Substitutions in a nanobody against the DNA polymerase III alpha subunit

The target is a segment of the alpha subunit of DNA polymerase III from Gammaproteobacteria, the subunit that synthesizes DNA during chromosome replication.

Target sequence: MSTEDYLVKRAKEGLEERLAFLFPDEEERVKRRPEYDERLETELQVINQMGFPGYFLIVMEFIQWSKDNGVPVGPGRGSGAGSLVAYALKITGPRSAGI

Starting nanobody: QVQLVESGGGLVQPGGSLRLSCAASGSSFSSYDMGWYRQAPGKQRELVAHILSNGYTIYADSVKGRFTISRDNAKNTVYLQMNSLKPEDTAVYYCNEIDPEALGLSISEFLASGSWGQGTQVTVSS

Folding the sequences together gives this model.
Amino acid sequence: MSTEDYLVKRAKEGLEERLAFLFPDEEERVKRRPEYDERLETELQVINQMGFPGYFLIVMEFIQWSKDNGVPVGPGRGSGAGSLVAYALKITGPRSAGI
Amino acid sequence: QVQLVESGGGLVQPGGSLRLSCAASGSSFSSYDMGWYRQAPGKQRELVAHILSNGYTIYADSVKGRFTISRDNAKNTVYLQMNSLKPEDTAVYYCNEIDPEALGLSISEFLASGSWGQGTQVTVSS
Repeated sequence: MSTEDYLVKRAKEGLEERLAFLFPDEEERVKRRPEYDERLETELQVINQMGFPGYFLIVMEFIQWSKDNGVPVGPGRGSGAGSLVAYALKITGPRSAGI
Repeated sequence: QVQLVESGGGLVQPGGSLRLSCAASGSSFSSYDMGWYRQAPGKQRELVAHILSNGYTIYADSVKGRFTISRDNAKNTVYLQMNSLKPEDTAVYYCNEIDPEALGLSISEFLASGSWGQGTQVTVSS
């Protein structure tokens, strides 16, 4: 599986988890999903086209490693209304979930 | 305006070693995530290694145990020590600089915040 395809897979899986958190009610989640899916797909295409799938995956791995080992995450990695892909990969926190 | 200049590429026999350097011209080097990517003919550019601003290092599985990334913030330089080189390591190696704060921005702002060098050729052949 290519790095690009792997990023898409992990981002879609992560978005499912984030949507269940944002919209615990299944009917509301189904109503809101198309907006999130469309934005996620657009961002994934740009990230892959520009050659950055490896960087996003590495930062995702670092953040997961930091959580698993009790190591603080460095500054500048979780603020603002930013990338939905970064949110889906759990690079950024809940404040980045805005559309 | 940030410029990244790679050096240290060349022709080497299998089993040999090379050390790549990338000098950055910007004033915020110590805050940036630095990385090495490579692109072989007919293939997509792939990650080799990253060193984050806090010193955390990550390697592609294909180079673990053979390559070591390091940085010297006083010299604004990132290095890649490549040992036990194999023919499949043949590629153009690119230095990359990423502002980790840009991960909190829109995708277009993130893309505008990063920089790439021009590349250095590494050829591993007998």

The site is largely helical. It includes the target's aromatic Phe52, Tyr55, Phe56, Phe62 and Trp65 and its aliphatic Val46, Ile47, Met50 and Ile58, beside a glycine-rich loop carrying Arg77 and Ser83. Both chains are numbered sequentially, without an antibody numbering scheme.

All structures and outcomes here are computed predictions, untested by experiment. Each trial makes one or two substitutions in the template, the best design so far, and is judged against it.

Trial 1. D33T and F110Y alter two binder residues that meet target Tyr55. Asp33, in CDR1, hydrogen-bonds to it and forms a salt bridge with target Arg77, while Phe110, in CDR3, lies against it and target Phe56. The modelled interface deteriorates sharply. No reliable pose emerges, so either the lost charge or a hydroxyl added among nonpolar rings could be responsible.

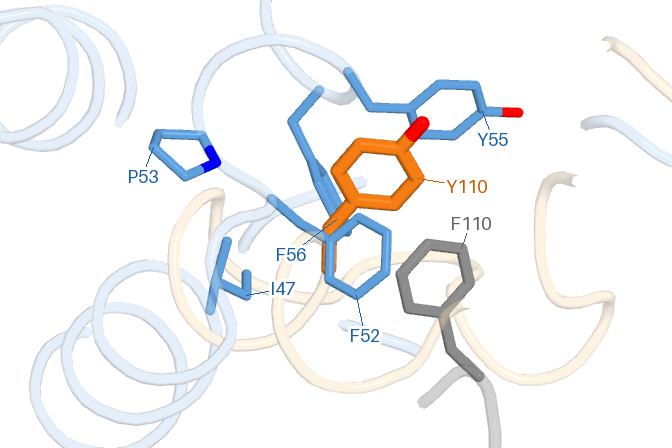
F110Y laid onto the template's pose near target Phe52, Tyr55 and Phe56, with the old side chain gray, the new one orange and target residues blue. Only one of the repeated predictions is pictured each time, with dashes for its possible hydrogen bonds; the discussion ignores those that don't recur across predictions.

Trial 2. I98L and I107V are conservative changes in CDR3, where Ile98 rests on target Phe52 and Tyr55, and Ile107 on target Glu43, Ile47 and Ser83. Predicted affinity is essentially unchanged, and the template stays. Leu98 keeps the same partners, while Val107 gives up Ser83 and reaches target Val46 and Phe56. Both positions seem to tolerate a similar aliphatic side chain.

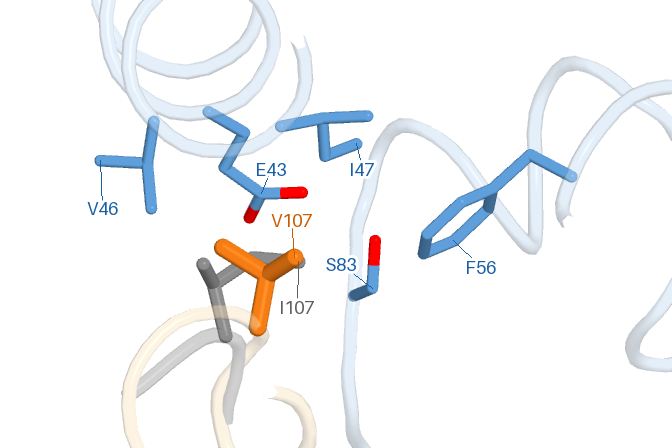
I107V with target Glu43, Val46, Ile47, Phe56 and Ser83.

Trial 3. L52A shortens a CDR2 leucine that touches target Phe62, and I107H puts a polar ring in place of the isoleucine beside target Ile47. The variant is far less likely to bind, by the model. It has no dependable pose. Both substitutions plausibly give up hydrophobic packing, but their effects cannot be separated.

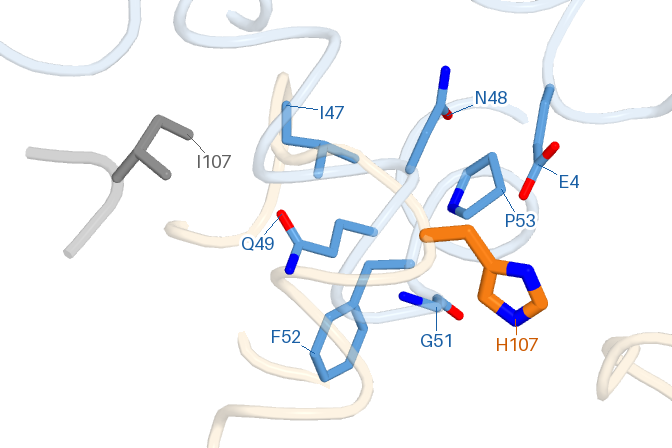
I107H superimposed on the template's pose, near target Ile47, Asn48 and Phe52.

Trial 4. F110S, made alone, removes the binder ring that sits against target Tyr55 and Phe56. This is expected to reduce affinity. The model cannot place the variant with confidence, which suggests that a small polar serine is no substitute for a ring in this aromatic cluster.

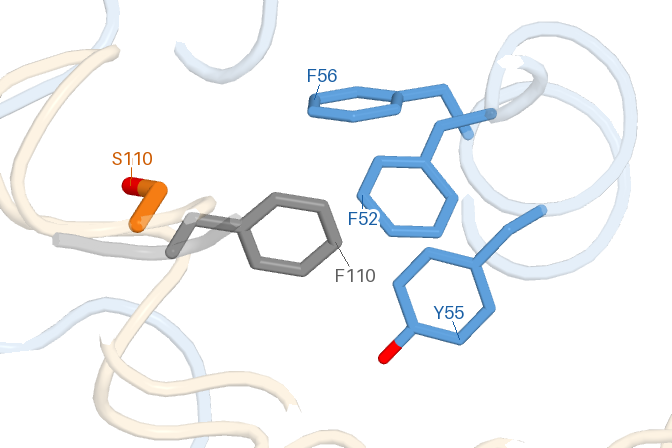
F110S with target Phe52, Tyr55 and Phe56.

Trial 5. D33E lengthens the binder acid that engages target Tyr55 and Arg77, and P100L replaces a CDR3 proline that also touches Arg77. The result is a predicted loss. The pose is uncertain, leaving it open whether the longer acid misplaces its charge or the leucine disturbs the loop.

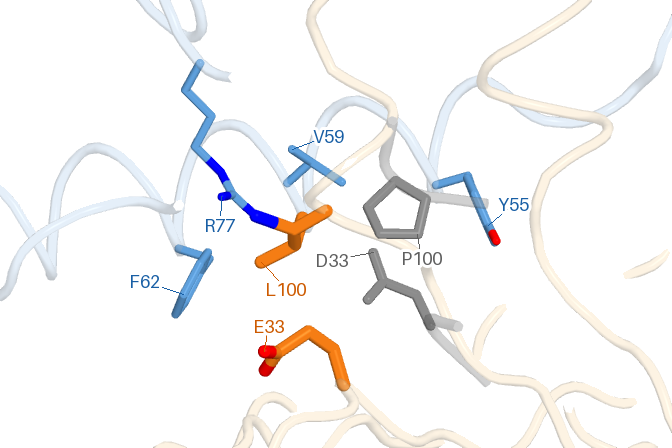
P100L and D33E with target Tyr55, Val59, Phe62 and Arg77.

Trial 6. T57W enlarges a CDR2 residue with no steady target contact, and L103V trims a CDR3 leucine lying among target Tyr55, Phe56, Val59 and Ile91. The pair is predicted to boost binding greatly and becomes the template. Trp57 only grazes target Ile58, Val103 keeps the leucine's partners, and binder Gly104 gains a backbone hydrogen bond with target Ser83. Valine may let the loop seat better, though neither substitution is tested alone.

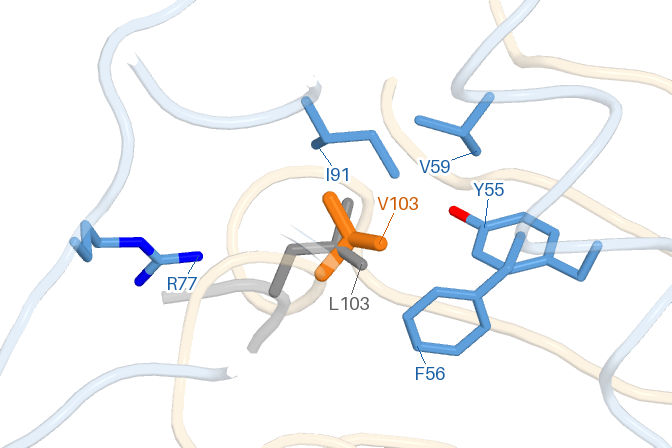
L103V with target Tyr55, Phe56, Val59, Arg77 and Ile91.

Trial 7. I107R introduces a long, positive side chain where the binder's isoleucine now contacts target Glu43, Val46 and Ile47. A large predicted loss follows. No convincing pose remains, despite the possibility of pairing with Glu43. With valine tolerated earlier, this patch probably calls for compact nonpolar packing.

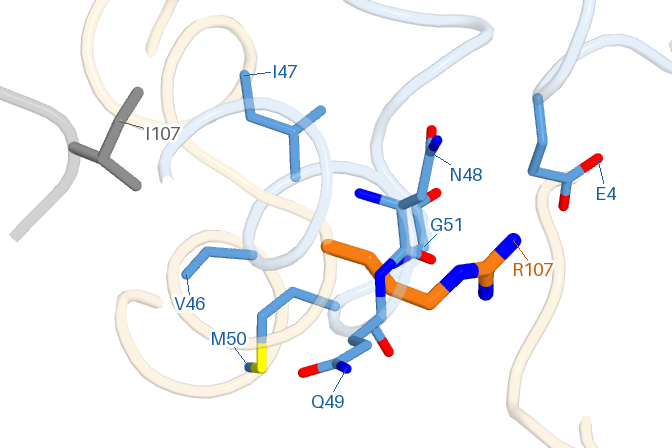
I107R laid onto the template's pose, near target Val46, Ile47 and Met50.

Trial 8. G114I adds a side chain late in CDR3, at a glycine that makes no steady contact with the target. The modelled interface improves, and the substitution is carried forward. Ile114 lies against target Phe52, and binder Ile58 takes over from binder Leu47 in touching target Gly54. The likely benefit is extra nonpolar cover for the Phe52 ring.

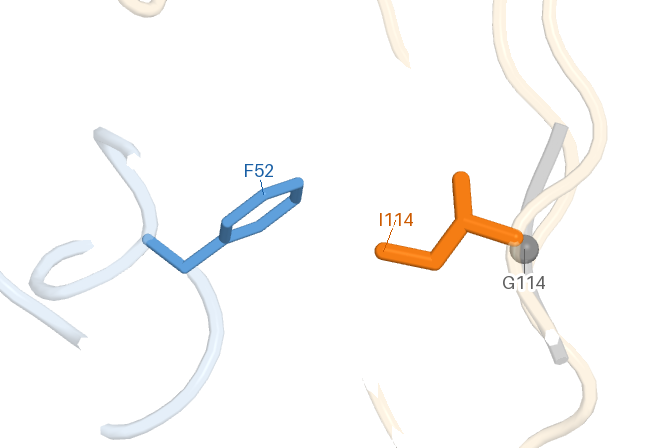
G114I with target Phe52.

Trial 9. D33N neutralizes the aspartate that hydrogen-bonds to and leans on target Tyr55, while I58G strips away a CDR2 side chain touching target Gly54 and Ile58. Together they are predicted to diminish binding. Asn33 preserves the hydrogen bond but not the packing, and Gly58 hardly reaches the target. Binder Ile98 also loses target Phe52, so thinner packing is a reasonable explanation.

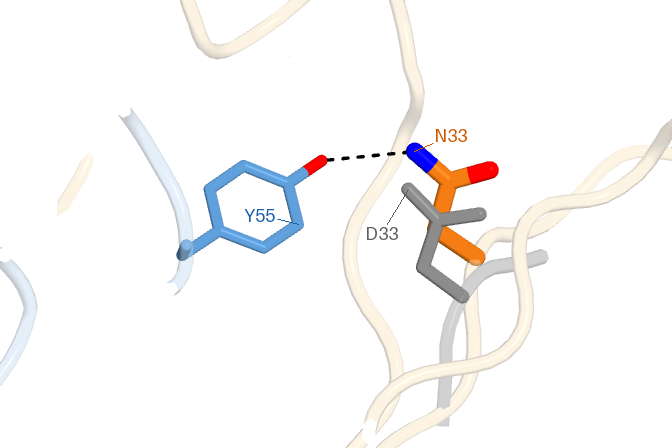
D33N with target Tyr55.

Trial 10. L52D and F110R put charges at two hydrophobic binder positions. Leu52 now rests on target Tyr55 and Ile58, and Phe110 on target Phe52, Tyr55 and Phe56. Affinity is expected to fall steeply. The model finds no trustworthy pose, probably because burying either charge against these side chains costs hydration with little in return.

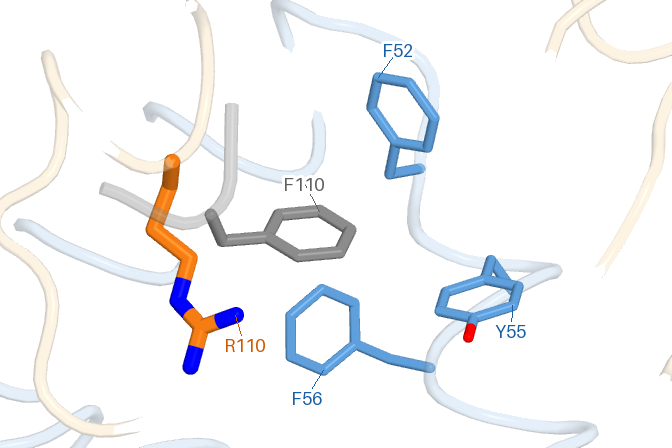
F110R superimposed on the template's pose, with target Phe52, Tyr55 and Phe56.

Trial 11. G104N changes the CDR3 glycine whose backbone bonds to target Ser83, and L111F enlarges a leucine touching target Met50 and Phe52. The modelled interface is about as good as before, so neither is kept. Asn104 hydrogen-bonds to the backbone of target Gly76, Gly78, Gly80 and Gly82, and Phe111 extends to target Val46 and Ile47. However, binder Val103 loses target Tyr55 and Phe56, which may cancel those additions.

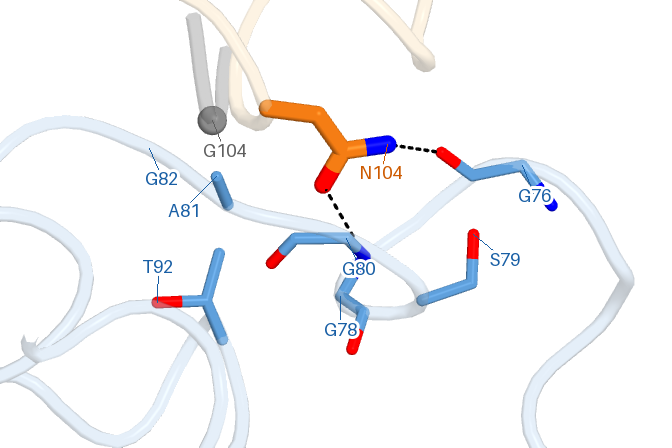
G104N with the target loop around Gly76, Gly78, Gly80 and Gly82.

Trial 12. V103W and L105Y bring large rings into CDR3. Val103 contacts target Tyr55, Phe56 and Ile91, while Leu105 bonds to target Ser83 through its backbone. By the model, binding becomes much less likely. Trp103 additionally reaches target Val59 and Ala86, and Tyr105 keeps the backbone bond, but binder Tyr56, Ile58 and Ile98 lose target Trp65, Gly54 and Phe52, respectively. The added bulk may shift the nanobody out of its better fit.

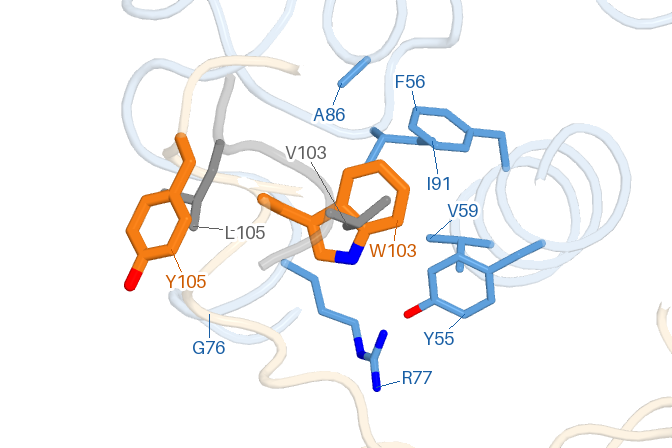
V103W and L105Y with target Tyr55, Phe56, Val59, Arg77, Ala86 and Ile91.

Trial 13. I98Y replaces the binder isoleucine on target Phe52 and Tyr55, and L105F the leucine whose backbone meets target Ser83. The modelled interface deteriorates. Tyr98 retains its partners and Phe105 adds contact with target Gly76, Arg77 and Gly78, while binder Ile58 slips off target Gly54. These contacts do not readily explain the result.

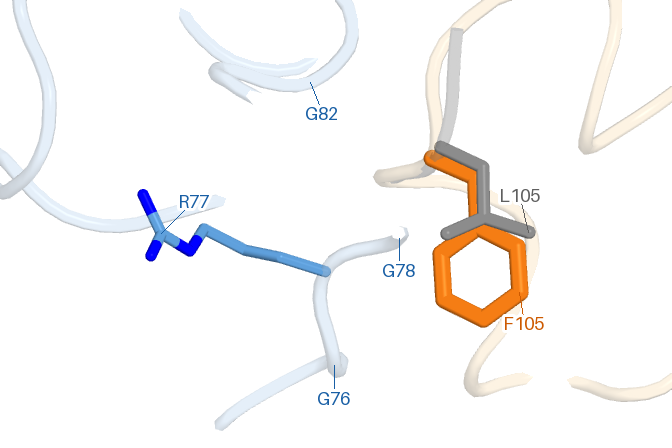
L105F with target Gly76, Arg77, Gly78 and Gly82.

Trial 14. D33L makes the binder's hydrogen-bond partner for target Tyr55 nonpolar, and I107N makes its contact with target Glu43, Val46 and Ile47 polar. The predicted loss is large. With no reliable pose, the cause can only be inferred: leucine's side chain cannot hydrogen-bond, and asparagine is a poor match for an aliphatic patch.

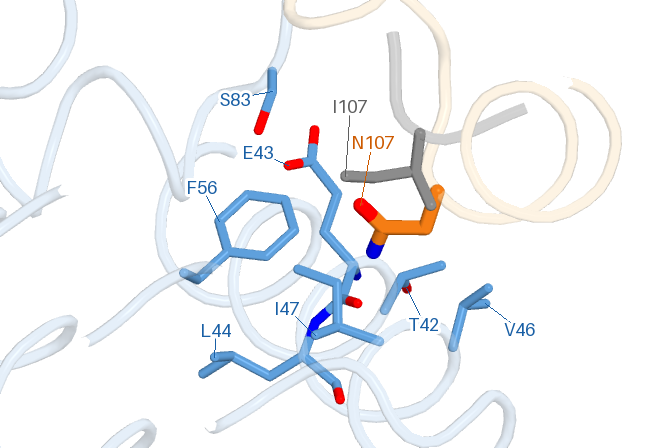
I107N laid onto the template's pose, with target Glu43, Val46, Ile47 and Phe56.

Trial 15. G104V adds a branched side chain to the binder glycine bonded to target Ser83, and F110W enlarges the ring against target Phe52, Tyr55 and Phe56. This is expected to reduce affinity severely. Trp110 keeps those neighbors, but the Val104 backbone bonds to target Gly80 and Gly82 instead. Binder Val103 loses target Tyr55, and binder Tyr56 loses target Ile58. Crowding at either position could be displacing the loops.

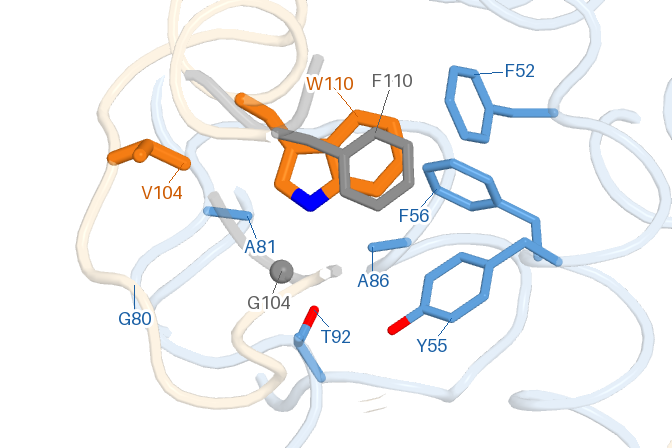
F110W and G104V with target Phe52, Tyr55, Phe56, Gly80 and Ala81.

Trial 16. N54V and Y56F remove polar groups from CDR2, where Asn54 touches target Phe62 and Tyr56 touches target Ile58, Phe62 and Trp65. The pair is expected to enhance affinity, and both substitutions join the template. Val54 and Phe56 of the binder keep the same partners. The gain may come from covering this hydrophobic face without burying an amide or a hydroxyl, though the share of each is unknown.

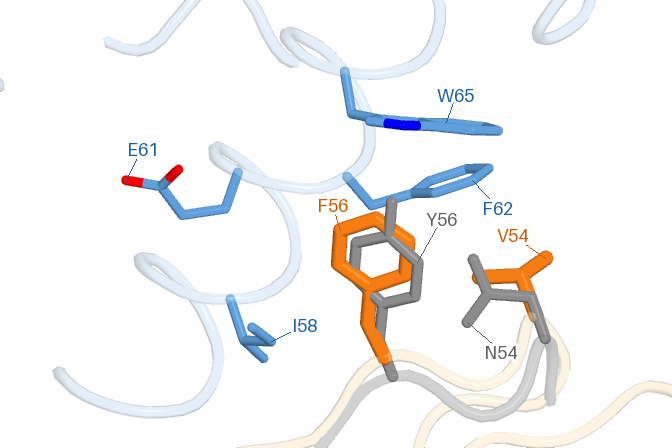
Y56F and N54V with target Ile58, Glu61, Phe62 and Trp65.

Trial 17. P100M puts a long, flexible side chain in place of the CDR3 proline, which now only brushes target Tyr55. Predicted binding holds roughly level, and the template is retained. Met100 reaches target Val59 and Phe62, and binder Glu101 touches target Pro75. The new packing may be offset by the loss of proline's rigidity.

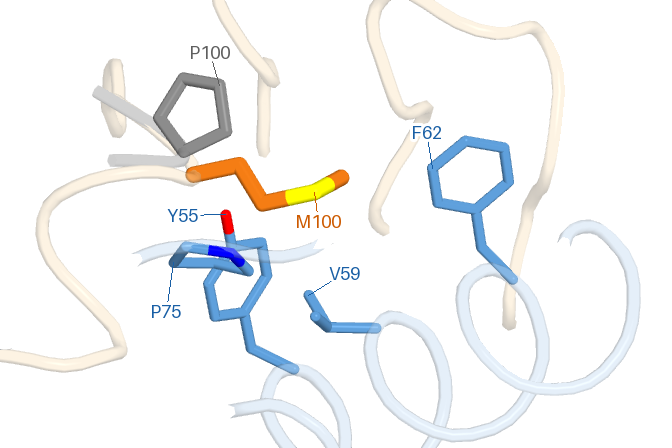
P100M with target Tyr55, Val59, Phe62 and Pro75.

The best design overall comes from trial 16 and carries N54V, Y56F, T57W, L103V and G114I. It is modelled with a confident interface and a large predicted gain over the start.

Final nanobody: QVQLVESGGGLVQPGGSLRLSCAASGSSFSSYDMGWYRQAPGKQRELVAHILSVGFWIYADSVKGRFTISRDNAKNTVYLQMNSLKPEDTAVYYCNEIDPEAVGLSISEFLASISWGQGTQVTVSS

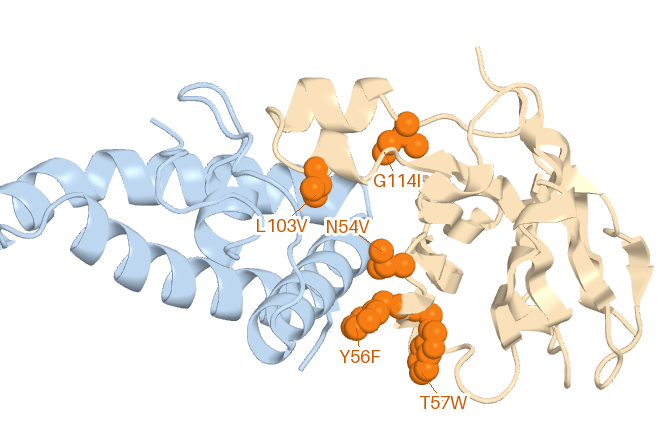
The final complex, with the target pale blue, the binder pale orange and side chains that differ from the start as orange spheres.

The predictions favor close nonpolar cover of the target's Phe52, Tyr55 and Phe56. The binder supplies it with phenylalanine at 110 and aliphatic residues at 98, 103, 111 and 114, supported by framework Tyr37 and Trp116. Position 107 suits isoleucine or valine against target Val46 and Ile47. In CDR2, the model favors Leu52, Val54, Phe56 and Ile58 along the target helix bearing Ile58, Phe62 and Trp65. Trp57 arrives together with Val103, and its own contribution is unknown.

The favored polar contacts are the hydrogen bond from binder Asp33 to target Tyr55, backbone bonds from binder Gly104 and Leu105 to target Ser83, and a salt bridge to target Arg77, made in the final design by Glu101. Every variant replacing Asp33 is predicted to fare worse, although each carries a second substitution.

The predictions argue most directly against serine at binder position 110 and arginine at 107. Evidence from paired substitutions also discourages other replacements of Phe110, polar residues at 107, a small or charged residue at 52, glycine at 58, and large rings at 98, 103 or 105. In these models, an added contact is most promising when the existing packing stays in place.